Biochemist: What is the target?

Structural biologist: A DUF5615 domain-containing protein from Pyrodictiaceae, possibly just one domain of it. Its site combines strand residues, a loop and helical surfaces, with hydrophobic side chains lying among several arginines.

Biochemist: The target sequence is: MARCLWLDGSLLKACRVLRARLEPLGVRVVCRSGLPDRAIDYMASRAGCAVATTDQRIVRATMQACWAKIPQGYAERKSARDLATHILKQLRRQCSWGR

The starting design, an 81-residue minibinder, is: NNEDEKSDLLFIIRLLIALLQEDMSKSSKKDSKEVKKLLKQVKKFSKEMKKNGDKMSQAELEKILQALIKIFDEFLKIEAQ

Folding the sequences together gives this model.
Amino acid sequence: MARCLWLDGSLLKACRVLRARLEPLGVRVVCRSGLPDRAIDYMASRAGCAVATTDQRIVRATMQACWAKIPQGYAERKSARDLATHILKQLRRQCSWGR
Amino acid sequence: NNEDEKSDLLFIIRLLIALLQEDMSKSSKKDSKEVKKLLKQVKKFSKEMKKNGDKMSQAELEKILQALIKIFDEFLKIEAQ
């Protein structure tokens, strides 16, 4: 299991909920916007973080960390709680979280 | 909020310190000197954040983030050599 989760700026609505669910389990949640994808990828890969993003243009094969893609419509229309649940689902599917 | 931003920034600083320290232990003497200079800069930001971070504006925290990104970019240039 990854020891941390890095949230893209478009997903920050779910930050508080994800921290509440994950930090008691020892999983760090980074909720910071403004870093370029290259910096996030390098740091996340070294720290054992998965990255959640709404950017569908990310080419996962070129990334060092595992980047889970979240549909932008979900990020915009869902409650923070429902979005957090969906992010965790996609991390399990796309990055084998929970194995 | 400002406390969450400080906490995330300190985490990023810790990661960057760890990356630079690991690189120094593996690098040639010349490259190690350049990386040590970057490490000193990151440690200075770490100390300033711990001492004054609660009093920093969002603009000041953003300046630190931009400086860290610049340090990271310089580190990658050293690695590419």

How do they meet?

Structural biologist: Through the binder's first and third helices. All the structures and effects here come from computation, and none has been checked by experiment.

Biochemist: What happens with D8Y and L65W?

Structural biologist: Predicted affinity is lower. In helix 1, D8 forms salt bridges with target R19 and R28 and hydrogen-bonds to the C31 backbone. In helix 3, L65 rests against target R32 and L35. The variant has no reliable pose, so lost charge and added bulk are both possible causes.

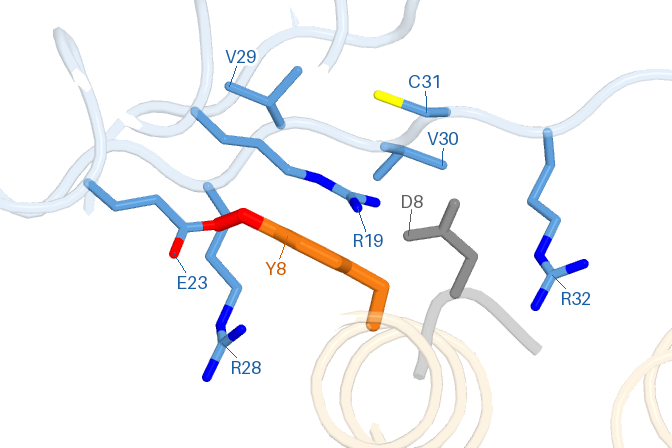
D8Y near target R19, R28 and C31, with the old side chain gray, the new one orange and target residues blue. In every panel, a dashed line is a polar contact in that particular model; a bond that most other predictions lack is treated as absent in the text.

Biochemist: And L15R, in helix 1?

Structural biologist: It comes out behind in the prediction. L15 touches target A47. Arginine's placement is uncertain, but a long, charged side chain probably suits that nonpolar spot badly.

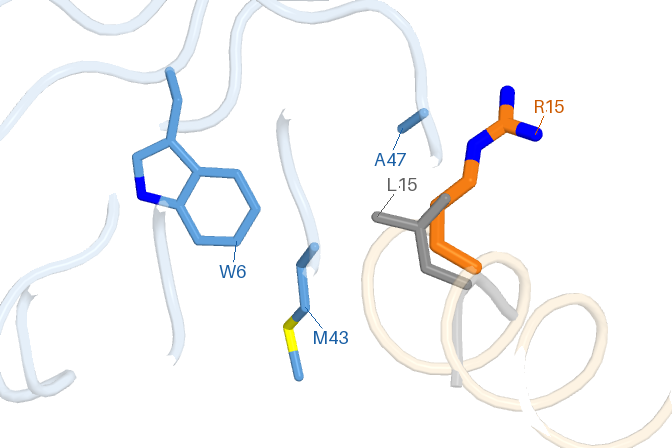
L15R with target W6, M43 and A47.

Biochemist: What about E5M?

Structural biologist: That is predicted to diminish binding. E5, early in helix 1, pairs with target R32. Neutral methionine cannot make that salt bridge, which may be why no convincing complex emerges.

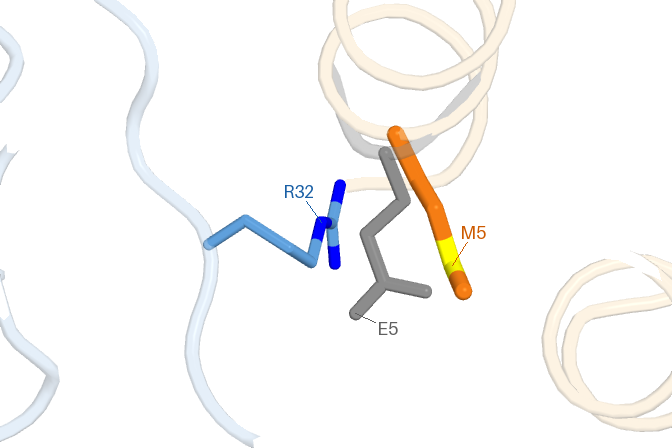
E5M beside target R32.

Biochemist: How does F11E fare?

Structural biologist: It is a poorer predicted binder, with no dependable pose. In helix 1, F11 lies against target R28 and V30. Glutamate could in principle pair with the arginine, but the ring's nonpolar surface seems to matter more.

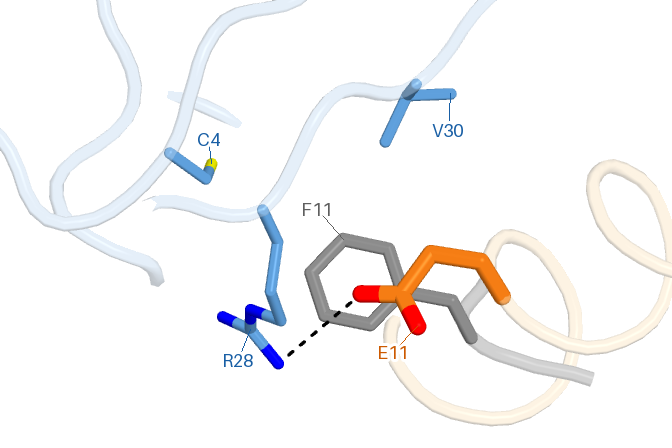
F11E with target C4, R28 and V30.

Biochemist: Suppose D8H is combined with L19F?

Structural biologist: Predicted affinity is lower. Histidine lacks the negative charge D8 offers the target's arginines, and phenylalanine enlarges helix 1's L19, which meets target Y42 and R46. The pose is unresolved, and either could be responsible.

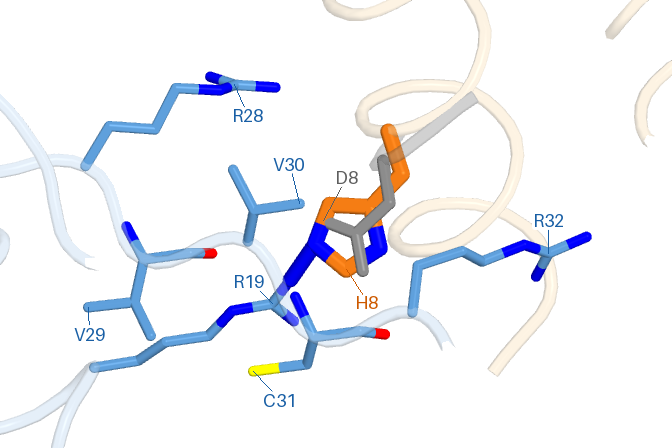
D8H near target R19, R28 and C31.

Biochemist: What do I12V, L15I and L76N do?

Structural biologist: Together they are predicted to be damaging. I12 nestles among target W6, R32, L35 and M43, L15 meets A47, and helix 3's L76 meets R38 and Y42. Shortening the first, rebranching the second and making the third polar could each spoil the packing, but there is no trustworthy pose to consult.

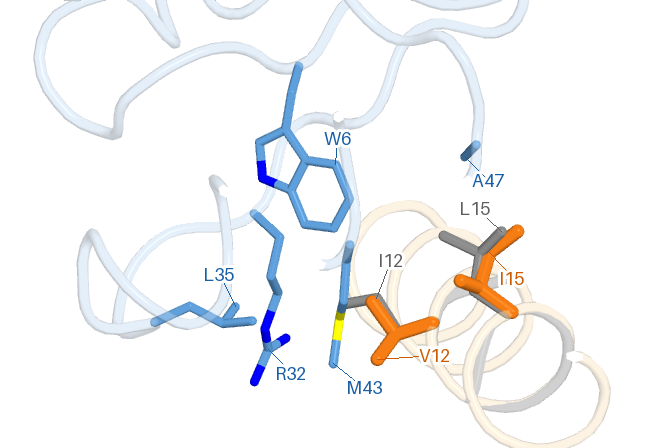
I12V and L15I with target W6, R32, L35, M43 and A47, the variant laid onto the earlier design's pose.

Biochemist: And D8Y by itself?

Structural biologist: It falls behind in the prediction, again without a credible pose. So this substitution is harmful even without L65W. A bulky, neutral ring presumably cannot replace a small carboxylate between target R19 and R28.

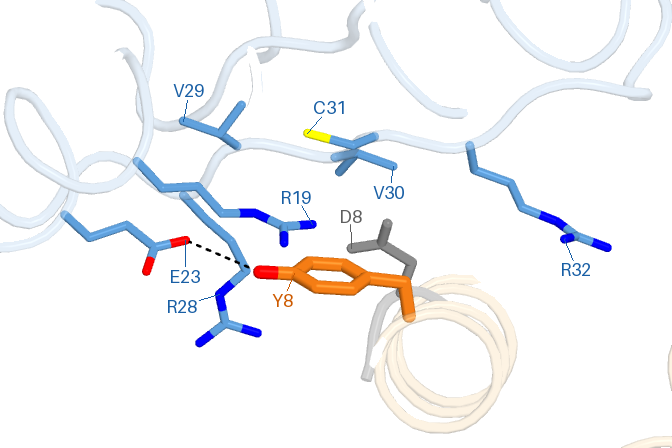
D8Y with target R19, R28, V30 and C31.

Biochemist: What about F11W, R14N and L19V?

Structural biologist: Predicted affinity is much higher, and this variant becomes the running best. W11 keeps the contacts with target R28 and V30 and extends to C4, W6 and A47. N14 makes no steady contact, but removes a positive charge from beside target R28. V19 still meets target Y42 and R46. Binder L15 also gains target M43, while F72 loses it. Broader aromatic coverage and less repulsion are plausible reasons, though no substitution is isolated.

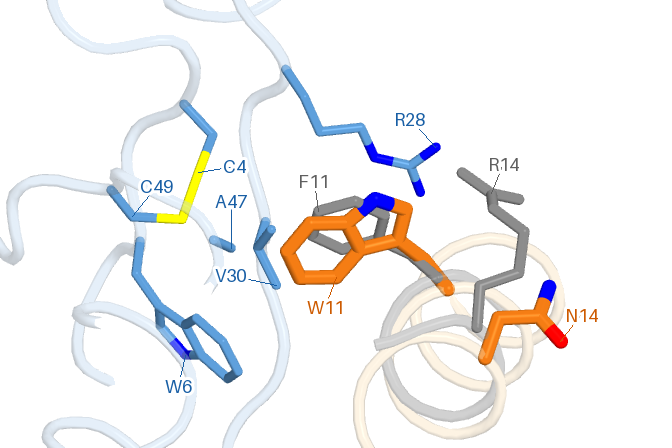
F11W and R14N with target C4, W6, R28, V30 and A47.

Biochemist: On that background, how do D8E, L15V and D73W fare?

Structural biologist: They make a far poorer predicted binder that cannot be placed with confidence. Glutamate keeps D8's charge but lengthens its reach, valine shortens the side chain meeting target M43 and A47, and tryptophan removes helix 3's salt bridge from D73 to target R38. Any of these might contribute.

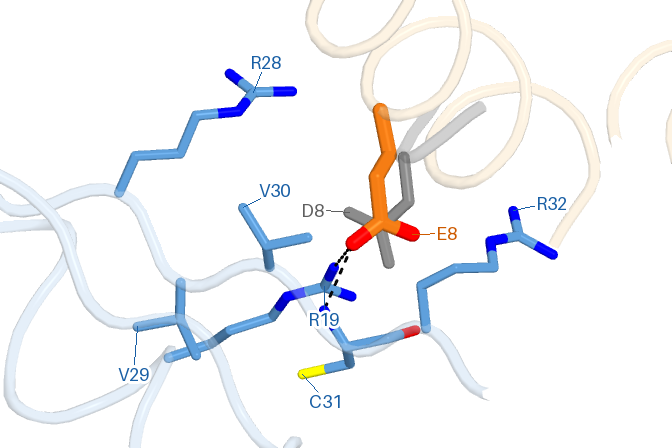
D8E near target R19, R28 and C31.

Biochemist: And I12F with I69V?

Structural biologist: The pair is predicted to diminish binding sharply. I12 fits among target W6, R32 and M43, where a rigid ring may be too large. Valine may loosen helix 3's contact from I69 to target P36. With no reliable pose, both remain conjecture.

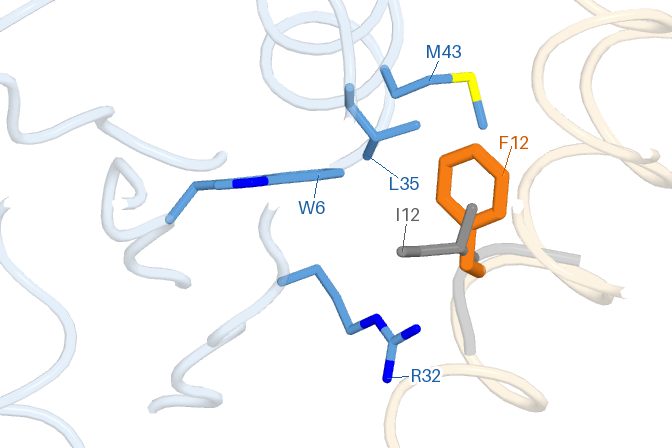
I12F with target W6, R32, L35 and M43.

Biochemist: What does L76M do?

Structural biologist: It is predicted to be advantageous and joins the running best. Here L76 touches target R38, whereas M76 lies against Y42, and binder I12 picks up target V30. Flexible, sulfur-containing methionine often sits well against aromatic rings, which may explain the gain.

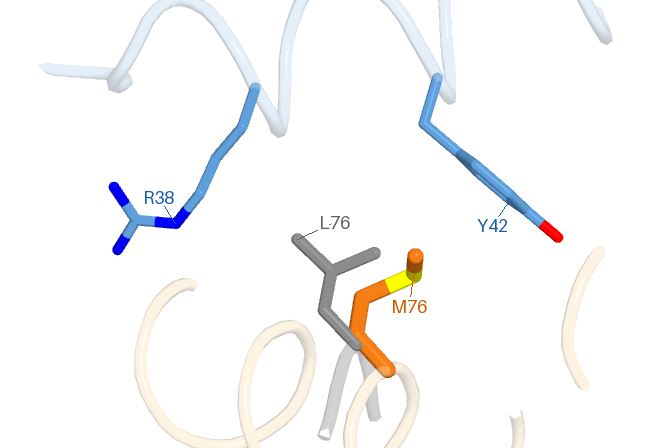
L76M with target R38 and Y42.

Biochemist: What about S28K in the binder?

Structural biologist: Predicted affinity is about the same, so the running best stands. Neither serine nor lysine at this loop position makes steady contact with the target.

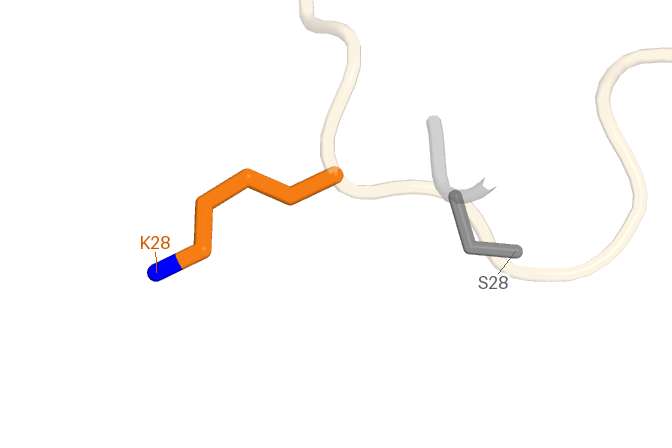
S28K, with no target residue close enough to draw.

Biochemist: How about S7A with I12M?

Structural biologist: That variant comes out far behind in the prediction and has no convincing pose. Alanine cannot make the hydrogen bond from helix 1's S7 to target R28. Methionine replaces I12's compact, branched shape amid target W6, V30, R32 and M43. This variant alone cannot separate the two effects.

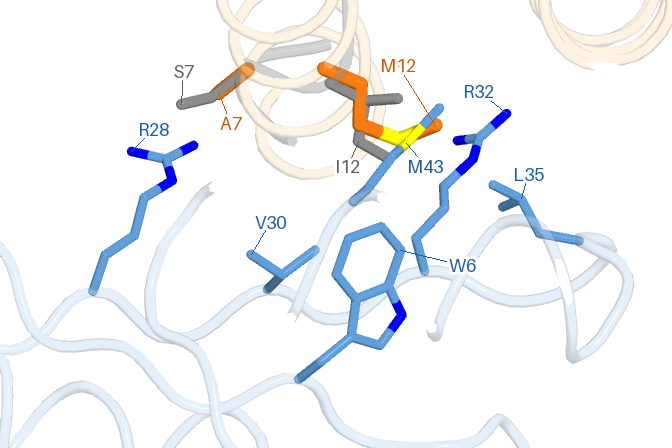
I12M and S7A with target W6, R28, V30, R32 and M43.

Biochemist: And S7W, W11Y and F72Y?

Structural biologist: Predicted affinity is much lower. W7 leans on target R28 instead of hydrogen-bonding to it. Y11 keeps target R28 and V30 but misses W6 and A47. In helix 3, Y72 retains target A39 and Y42 and trades packing against R38 for a hydrogen bond to its backbone. The binder's I12, D73 and M76 also lose target M43, R38 and Y42, respectively. The new hydrogen bond apparently cannot offset these losses.

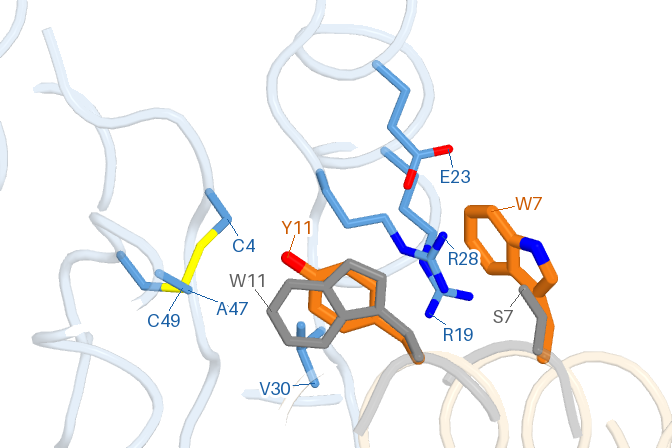
W11Y and S7W with target C4, R19, R28, V30 and A47.

Biochemist: What if S7A accompanies V35T?

Structural biologist: The pair is predicted to be tolerated, leaving the running best unchanged. A7 only grazes target R28, binder I12 loses target V30, and position 35 in helix 2 makes no steady contact either way. The serine's hydrogen bond looks dispensable, which suggests I12M is the main problem in the earlier pairing.

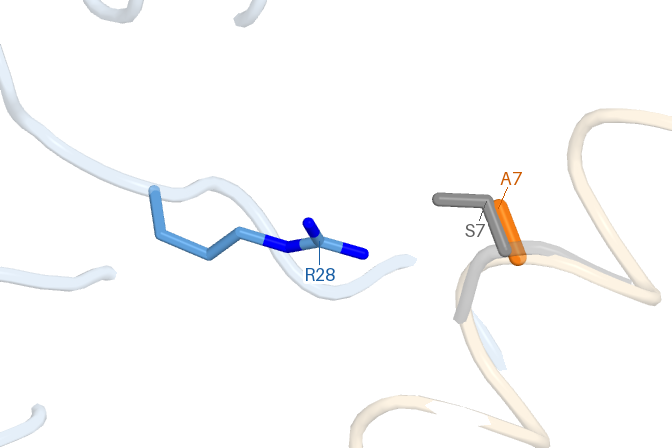
S7A beside target R28.

Biochemist: And V35T with Q58I?

Structural biologist: This is a better predicted binder, and both substitutions enter the running best. Neither position, in helices 2 and 3, has steady target contact before or after. Elsewhere, binder L9, I12 and L16 gain target R32, L35 and Y42, respectively. D8 loses its salt bridge to target R28 and its packing against C31, and L65 loses target G34. The helices may settle differently, but the contacts do not directly explain the gain.

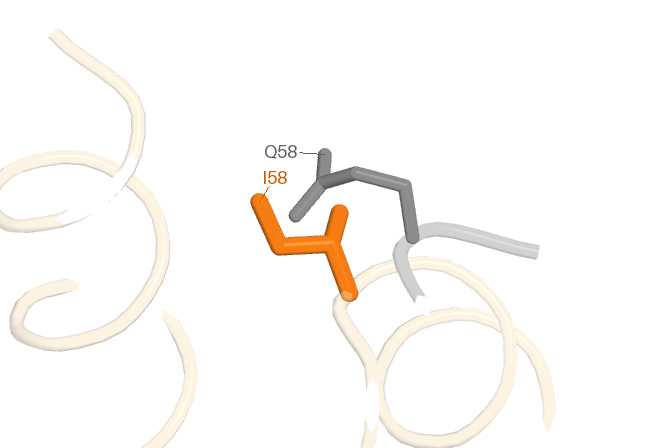
Q58I, the old binder laid onto the new pose, with no target residue close enough to draw.

Biochemist: What do L16Y, D23F and L65I do?

Structural biologist: They are predicted to be severely damaging. In helix 1, Y16 keeps target M43 but exchanges Y42 for A39. F23 still touches target Y42, but gives up D23's hydrogen bond to it and salt bridge to R46. I65 only brushes target R32 and L35, whereas leucine sits against L35. Binder D8 also loses its bond to the target's C31 backbone. Some packing is gained elsewhere, but probably too little to replace the polar links.

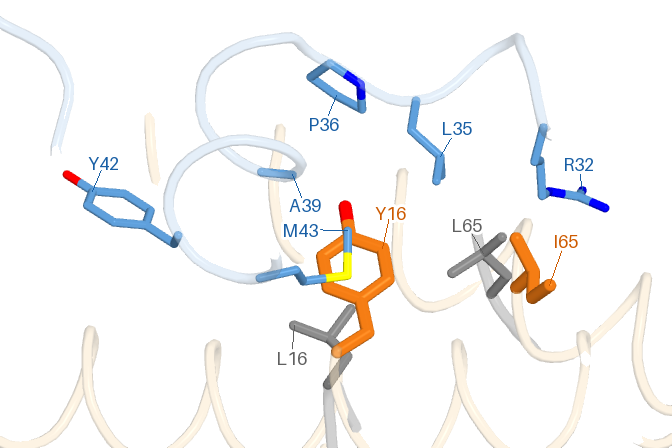
L16Y and L65I with target R32, L35, A39, Y42 and M43.

Biochemist: How does D4L fare?

Structural biologist: Predicted affinity is far lower. D4, near the start of helix 1, lies against target R19 and forms a salt bridge with it. Leucine offers no charge, and no dependable pose remains, suggesting this ion pair is an anchor.

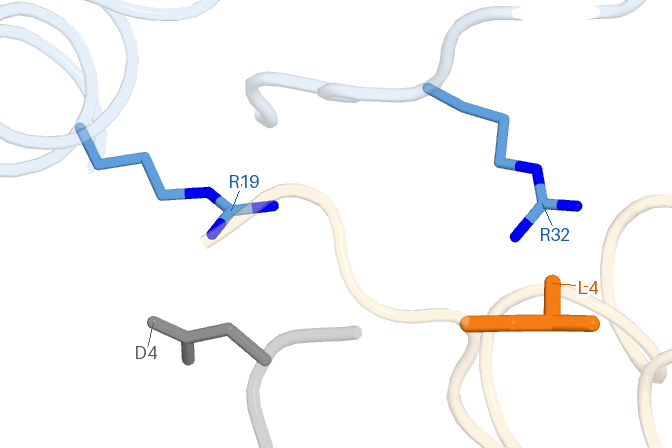
D4L with target R19 and R32, the variant laid onto the earlier design's pose.

Biochemist: And D23W, L65W and F72I?

Structural biologist: They come out behind in the prediction, and the pose shifts. W23 covers target R38, A39 and Y42, but lacks aspartate's polar bonds. W65 adds target R32 to L35, while I72 keeps A39 and exchanges R38 and Y42 for P36. Binder D8 regains target R28 but loses the C31 backbone, D4 loses its bridge to target R19, and W11 loses target W6. The new packing seems to come at the expense of established anchors.

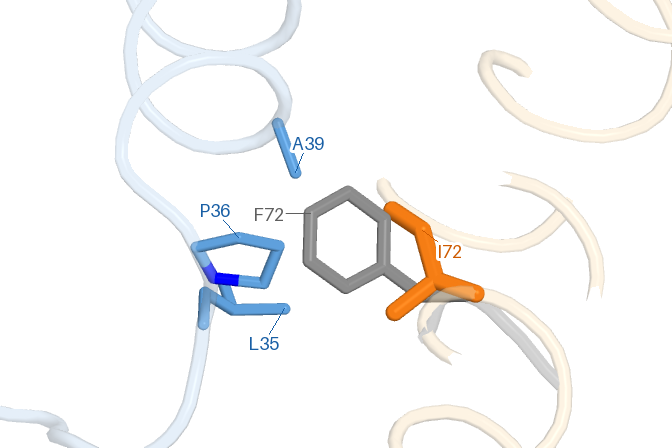
F72I with target L35, P36 and A39, the old binder laid onto the new pose.

Biochemist: Which design is best overall?

Structural biologist: The one carrying F11W, R14N, L19V, V35T, Q58I and L76M. Its predicted affinity is far higher than the starting design's, and its interface is modelled with confidence.

Its sequence is: NNEDEKSDLLWIINLLIAVLQEDMSKSSKKDSKETKKLLKQVKKFSKEMKKNGDKMSIAELEKILQALIKIFDEFMKIEAQ

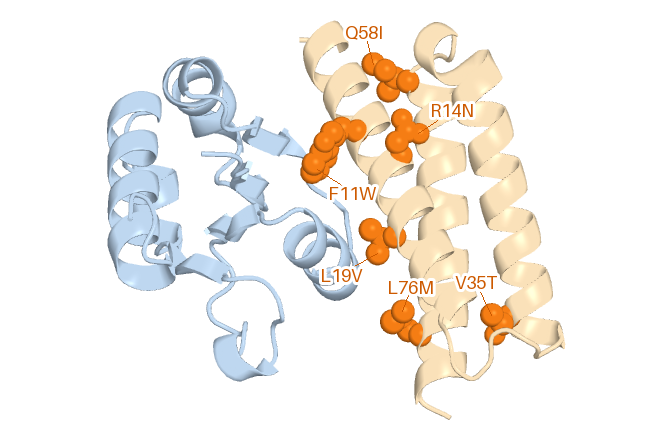
The whole final complex, with the target pale blue, the binder pale orange and side chains that differ from the start as orange spheres.

Biochemist: So what does this target want from a binder?

Structural biologist: The predictions favor a hydrophobic core bordered by acidic side chains. On helix 1, they favor a broad aromatic, W11, across target W6, R28, V30 and A47, with compact I12 beside it. Aliphatic L15, L16 and V19 continue the strip over target M43, A47 and Y42. From helix 3, L65 and I69 cover target L35 and P36, while F72 and flexible M76 meet Y42.

Around the edge, binder D4 and D8 pair with target R19, E62 with R32, D73 with R38, and E22 and D23 with R46. D8 also holds the target's C31 backbone.

The predictions argue against replacing D4, E5 or D8 with neutral hydrophobic residues, or putting charge at binder positions 11 and 15. Reshaping I12, making position 23 aromatic and keeping a positive charge near target R28 also look unfavorable, though that evidence comes only from combined substitutions.